A glutamate on a helix, with a leucine about one turn before it and a lysine about one turn after, marks the middle of this site on the bacterial large ribosomal subunit protein uL18. The binder is a nanobody, numbered sequentially along its chain rather than by an antibody scheme. All structures and binding effects here are model predictions, so experiments might show something different.

Target sequence: MVEVAKKTKRESWLGRKNRVRKKARGDQEKPRLAVYRSGKHIYAQIIDDIAGTTVTAASSREKEFLSSAGDSKGSDKDGAGKVGTLLGERAKAKGVERVVFDRNGFLYHGRVKALADAVREEGVKF

Starting nanobody: EVQLLESGGGEVQPGGSLRLSCAASGFTLKSYHMSWYRQAPGKQREWVSTILTIGIALYAESVKGRFTISRDNAKNTLYLQMSSLRAEDTAVYYCAAREKGSIRGYAKSPSAYDYWGQGTLVTVKP

A model of the two together, with the target as the first chain:
Amino acid sequence: MVEVAKKTKRESWLGRKNRVRKKARGDQEKPRLAVYRSGKHIYAQIIDDIAGTTVTAASSREKEFLSSAGDSKGSDKDGAGKVGTLLGERAKAKGVERVVFDRNGFLYHGRVKALADAVREEGVKF
Amino acid sequence: EVQLLESGGGEVQPGGSLRLSCAASGFTLKSYHMSWYRQAPGKQREWVSTILTIGIALYAESVKGRFTISRDNAKNTLYLQMSSLRAEDTAVYYCAAREKGSIRGYAKSPSAYDYWGQGTLVTVKP
Repeated sequence: MVEVAKKTKRESWLGRKNRVRKKARGDQEKPRLAVYRSGKHIYAQIIDDIAGTTVTAASSREKEFLSSAGDSKGSDKDGAGKVGTLLGERAKAKGVERVVFDRNGFLYHGRVKALADAVREEGVKF
Repeated sequence: EVQLLESGGGEVQPGGSLRLSCAASGFTLKSYHMSWYRQAPGKQREWVSTILTIGIALYAESVKGRFTISRDNAKNTLYLQMSSLRAEDTAVYYCAAREKGSIRGYAKSPSAYDYWGQGTLVTVKP
């Protein structure tokens, strides 16, 4: 493998993240849904970038997830889906109808997709 | 025909406990986000607790640590275990159901809910 021709996973992620941040910006009417994942956990925030505030958030680390997730974990699609359902519920509780999706440089598949799909299933539009 | 029927209300001294039940018919309770609301005399109906289709329970700050929402899917029944009751908990308590994925509405708003029970009165003596 030619080392010079291939970016690391971190370098590729940073490039994708920077491009997405330049384009994805949320406001009160259409806040930004930002997603971050690690090997073991998935996190999401809904952010009003104009006000500089987090409207709501959900993660696989929080007590509400851990107490009720059963066999689902932040490392799998079922757990990511449950985080998405929780986030969607909280978003609707705050009156959020639409979001600008910010995958934060992650590819749109796997856990990120499962989370996003679950938020959509709760009635939040992207 | 969908029906929600609350029971278990009554009169109790401060610091006491009650368990409310909400028997559902005409739909499978597990397939809905299920909530308890309450309405004190002269006040608007306020959200108390929700158990999501995925089993995650959420609570209003005023009841967190004192109330526990649960469900028995085999009996198609929702419960609210109330403890450490206070005078300000006096209200008519309602159970409510809404479908996952509703495009309409603000999740804590009463207008987001498809079905409502008739209510059960809880009185906590001064």

Q: What does the replacement L52R, in CDR2, do to the starting design?

A: Predicted binding is greatly reduced. The binder's Leu52 rests against the target's Leu86 and Glu89, whereas the arginine mutant has no reliable placement. Despite the nearby glutamate, this spot probably needs nonpolar packing more than a positive charge.

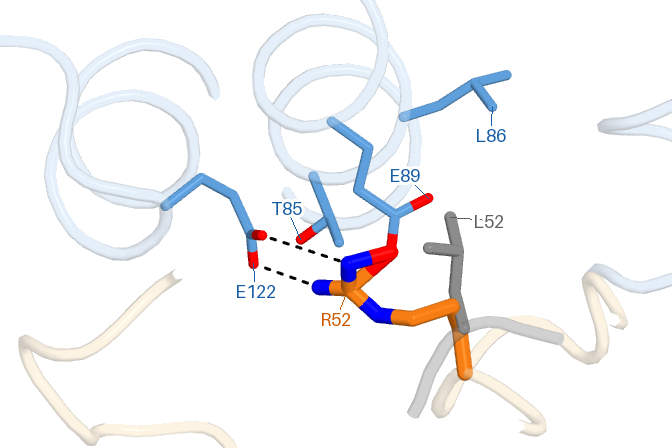
L52R is shown with the old side chain in gray, the new one in orange, and the target's Thr85, Leu86, Glu89 and Glu122 in blue. Throughout, dashed lines are the polar contacts of just the one model drawn; a bond that most other predictions lack is treated as absent in the text.

Q: How does H33A, in CDR1, compare with the start?

A: It is far inferior by the score. The binder's His33 forms a hydrogen bond to the target's Glu122, which alanine's methyl group cannot do. That loss may be why the mutant's docking is uncertain.

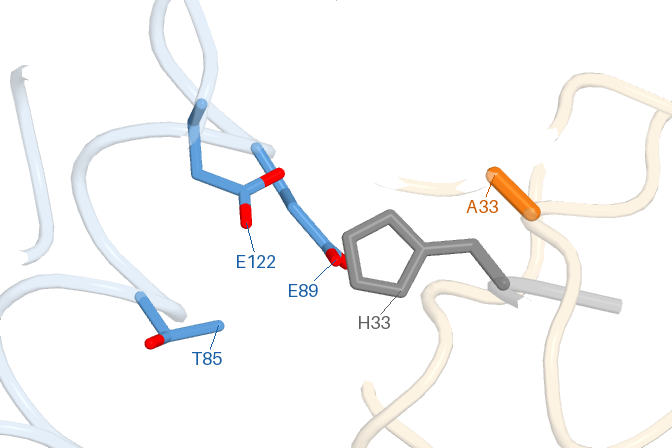
H33A is shown with the target's Thr85, Glu89 and Glu122.

Q: What follows from A107K, in CDR3?

A: This mutant is expected to be a much weaker binder than the start. The binder's Ala107 lies against the target's Ala93, and with lysine no dependable complex emerges. A long, charged chain may not fit where two small residues meet.

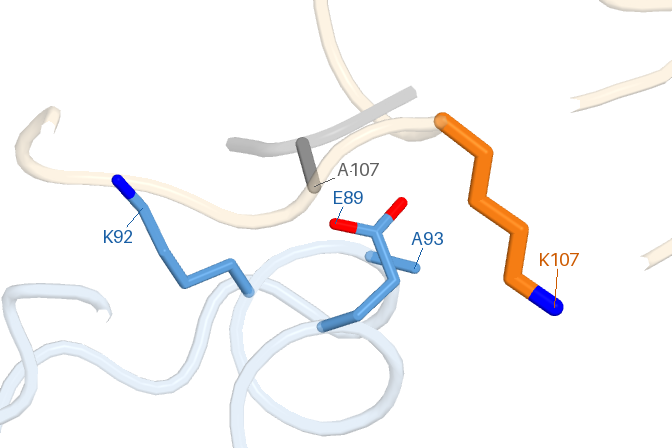
A107K is laid onto the earlier design's pose, beside the target's Glu89, Lys92 and Ala93.

Q: And A107L, at the same position?

A: Predicted binding is reduced, though less severely. Leucine is nonpolar, yet it too replaces the contact with the target's Ala93 with an uncertain pose. Together, the two mutants suggest limited room here.

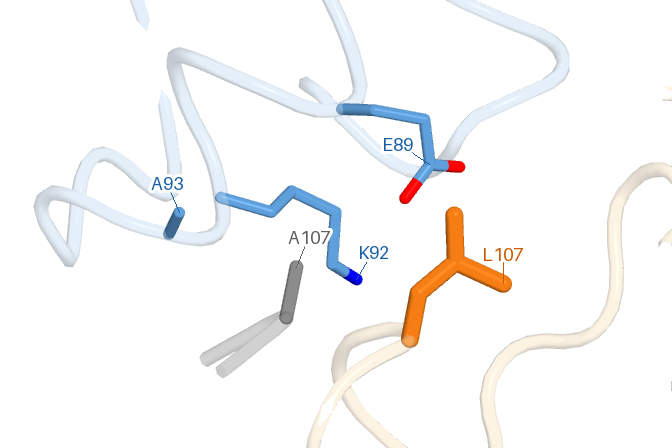
A107L appears with the target's Glu89, Lys92 and Ala93.

Q: How does G105D, in CDR3, fare?

A: By the score, it is far inferior to the start. The binder's Gly105 only grazes the target's Lys92, and the aspartate mutant cannot be placed with confidence. So light a contact explains little, but the loop may need glycine's small size or backbone freedom.

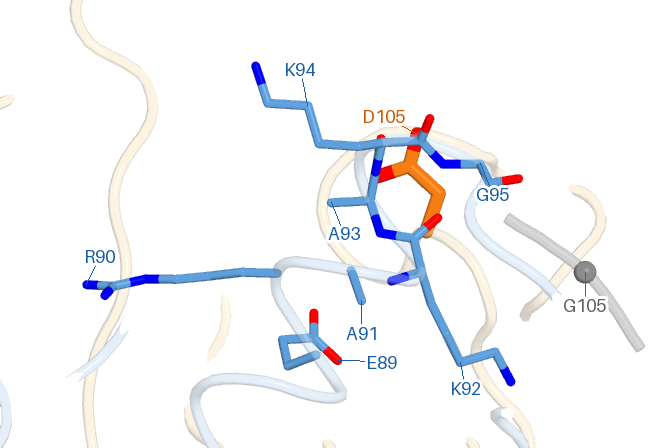
G105D is overlaid on the earlier pose, with the target's stretch from Glu89 to Gly95.

Q: What is the effect of L52H?

A: A much weaker binder is expected. Leucine's packing against the target's Leu86 and Glu89 gives way to an unresolved binding mode. Histidine, like arginine, is probably too polar for this position.

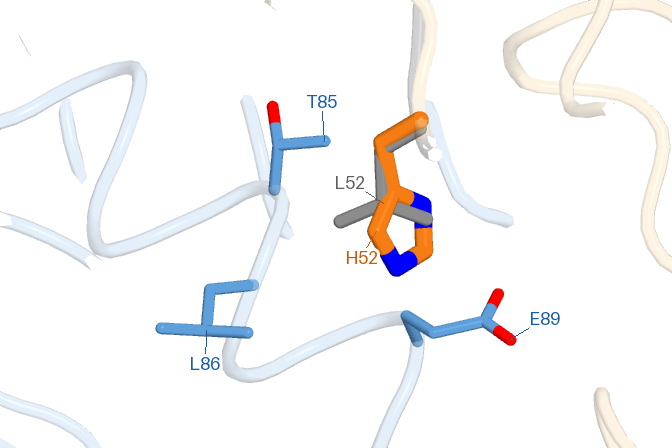
L52H is laid onto the earlier pose, near the target's Thr85, Leu86 and Glu89.

Q: What happens with I56Y, in CDR2?

A: Predicted binding falls far below that of the start. The binder's Ile56 nestles among the target's Glu64, Ser68 and Leu86, while tyrosine yields no trustworthy arrangement. Its long, rigid ring may be too bulky for that space.

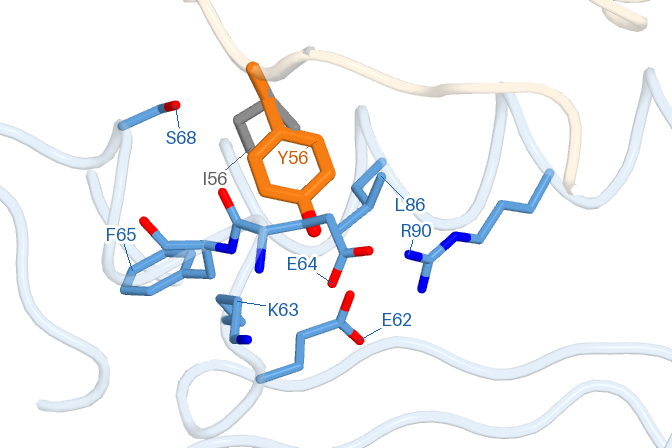
I56Y is overlaid on the earlier pose, with target residues including Glu64, Phe65, Ser68 and Leu86.

Q: How does S102R, in CDR3, compare?

A: Predicted binding is essentially unchanged, and the start remains the best design so far. The binder's Ser102 has a backbone hydrogen bond with the target's Lys92, whereas arginine only brushes Lys92 and Glu122. The binder's Tyr106 also loses its packing against Lys92. The contacts do not explain why these losses cost so little.

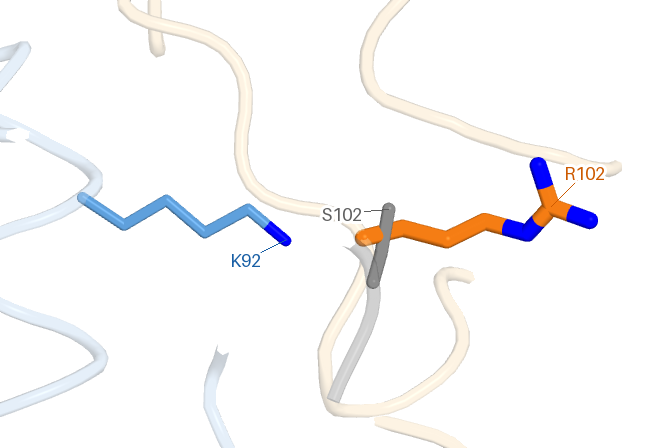
S102R is shown beside the target's Lys92.

Q: What does Y106L, in CDR3, do?

A: The mutant is far inferior by the score. The binder's Tyr106 spreads over the target's Lys92, Ala93 and Gly95, but with leucine the pose is in doubt. A branched side chain may sit less well on this helix end than a flat ring.

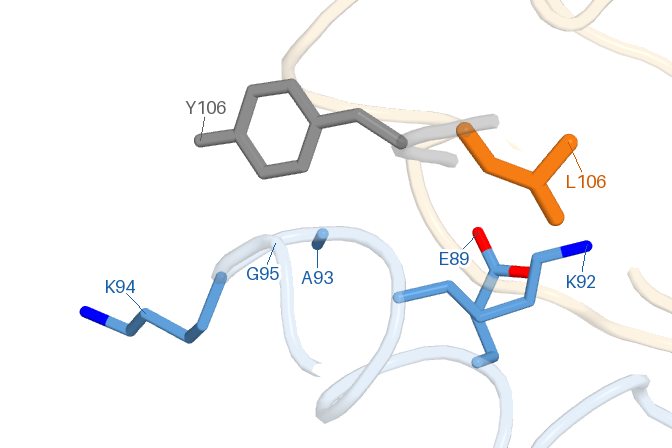
Y106L is laid onto the earlier pose, with target residues including Lys92, Ala93 and Gly95.

Q: What comes of R98K, in CDR3?

A: Predicted binding is sharply reduced. The binder's Arg98 forms a salt bridge with the target's Glu89, and lysine keeps the charge without giving a convincing complex. Positive charge alone seems insufficient, and reach or hydrogen-bond geometry may matter more.

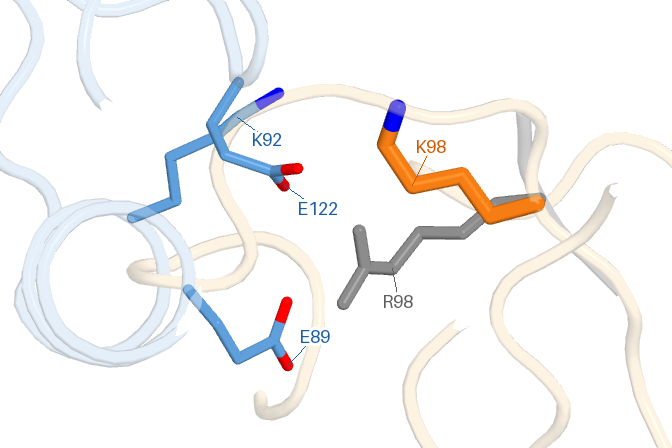
R98K is overlaid on the earlier pose, with the target's Glu89, Lys92 and Glu122.

Q: And R98Y, at the same position?

A: Predicted binding is improved, making this the best design so far, and R98Y is carried forward. A hydrogen bond to the target's Glu89 replaces the salt bridge. Elsewhere, the binder's Ile56 shifts from the target's Glu64 to Ala69, while the binder's Leu58 and Ile103 gain packing against Glu64 and Lys92, respectively. The rigid ring may position its hydroxyl well, and the wider adjustment may also contribute.

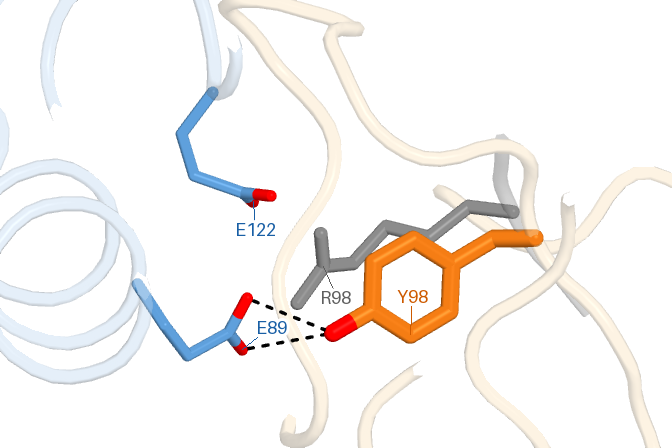
R98Y appears with the target's Glu89 and Glu122.

Q: What does adding Y106G do?

A: This mutant is expected to be a weaker binder than R98Y alone, so tyrosine stays. Its ring covers the target's Lys92 and Ala93, whereas glycine hardly reaches Glu89 and Lys92. The binder's CDR2 contacts also change: Ile56 trades the target's Ala69 for Glu64 and Leu86, Ala57 loses a backbone hydrogen bond to the target's Ser68, and Leu58 leaves Glu64. The ring may therefore help seat the whole nanobody.

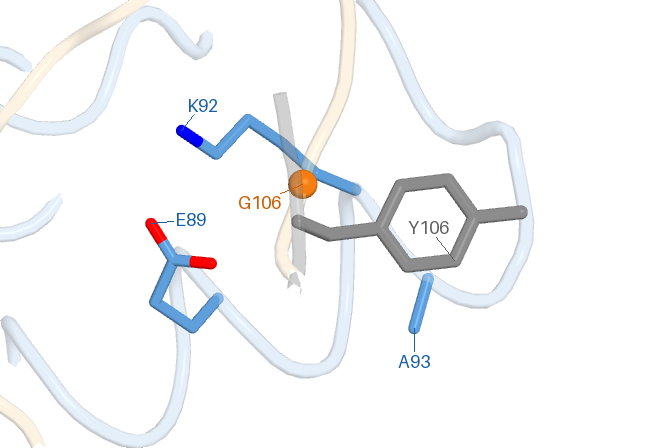
Y106G is shown with the target's Glu89, Lys92 and Ala93.

Q: How does I54T, in CDR2, fare?

A: It is far inferior by the score to the best design so far. The binder's Ile54 leans on the target's Lys82 and Thr85, and threonine leaves the docking unsettled. Its hydroxyl probably suits the carbon-rich parts of those side chains poorly.

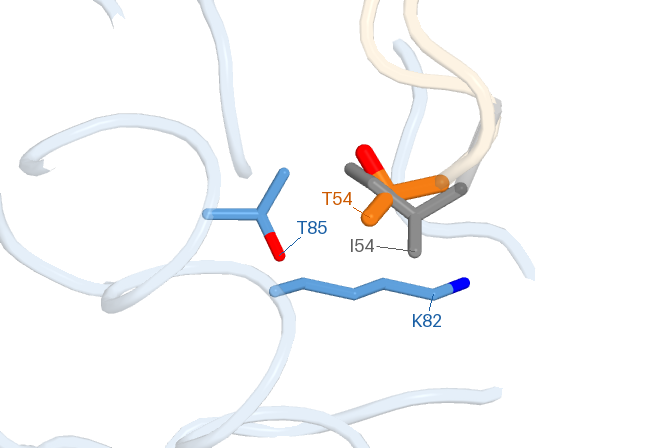
I54T is laid onto the earlier pose, beside the target's Lys82 and Thr85.

Q: What is the effect of L52F?

A: A stronger binder is expected, and L52F+R98Y becomes the best design so far. In the R98Y design, the binder's Leu52 lies against only the target's Glu89, while phenylalanine reaches Thr85 too. A broad nonpolar ring plausibly covers more of the helix without the polarity of arginine or histidine.

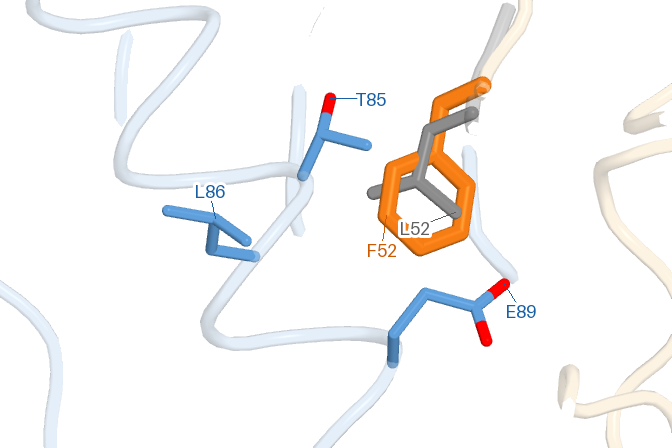
L52F appears with the target's Thr85, Leu86 and Glu89.

Q: What happens with I54V?

A: This mutant is superior by the score to L52F+R98Y, and the replacement is kept. Valine retains isoleucine's packing against the target's Lys82 and Thr85 and adds a backbone hydrogen bond to Lys82, perhaps because a shorter side chain lets the loop approach. Valine and threonine are similar in size, which points to polarity as threonine's problem.

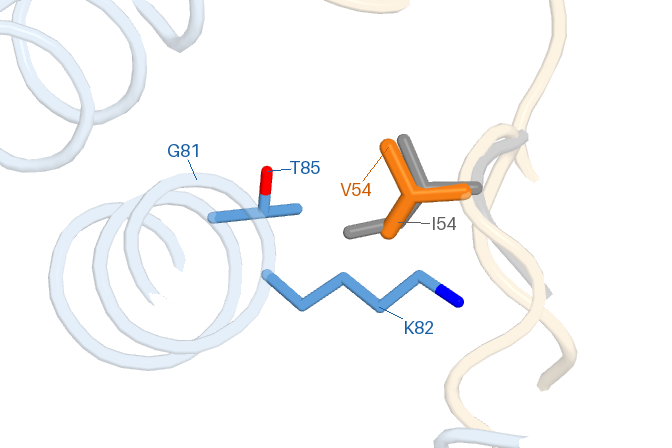
I54V is shown with the target's Gly81, Lys82 and Thr85.

Q: What follows from L29F, in CDR1?

A: Predicted binding is about the same, and the replacement is not kept. Neither leucine nor phenylalanine makes lasting contact with the target, which fits the neutral result.

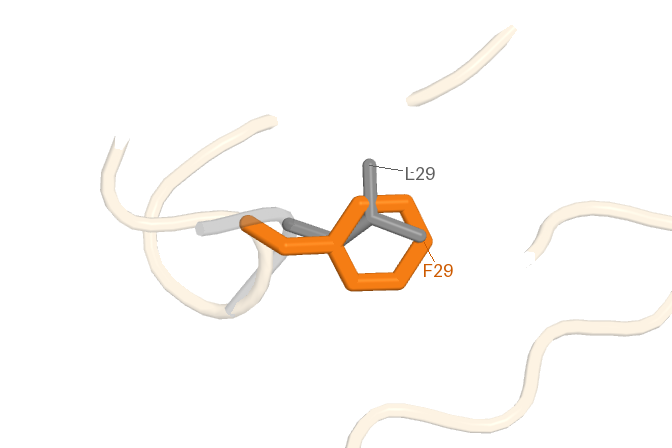
L29F is shown with no target residue close enough to draw.

The best design overall is L52F+I54V+R98Y, whose interface is modelled with confidence and whose predicted binding is greatly improved over the start.

Its sequence: EVQLLESGGGEVQPGGSLRLSCAASGFTLKSYHMSWYRQAPGKQREWVSTIFTVGIALYAESVKGRFTISRDNAKNTLYLQMSSLRAEDTAVYYCAAYEKGSIRGYAKSPSAYDYWGQGTLVTVKP

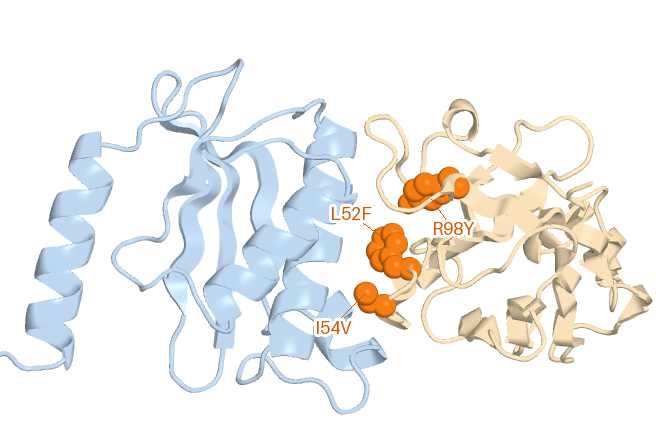
The whole final complex is shown with the target in pale blue, the binder in pale orange, and the side chains that differ from the start as orange spheres.

For this target, the predictions favor nonpolar CDR2 side chains against the helices. These are phenylalanine at binder position 52 over the target's Thr85 and Glu89, valine at 54 against Lys82 and Thr85, isoleucine at 56 against Phe65, Ala69 and Lys82, and leucine at 58 against Glu64 and Leu86.

They also favor polar partners for the target's glutamates. The binder's Tyr98 and His33 form hydrogen bonds to Glu89 and Glu122, respectively. Its Lys100 and framework Lys64 form salt bridges with the target's Glu121 and Glu64, although no mutant tests those two lysines.

Near the target's Lys92 and Ala93, the preferred CDR3 keeps the ring of Tyr106 between small residues, Gly105 and Ala107, which make backbone hydrogen bonds to the target. The predictions argue against polar side chains at binder positions 52 and 54, tyrosine at 56, lysine at 98, aspartate at 105, extra bulk at 107, and removing the rings of His33 or Tyr106.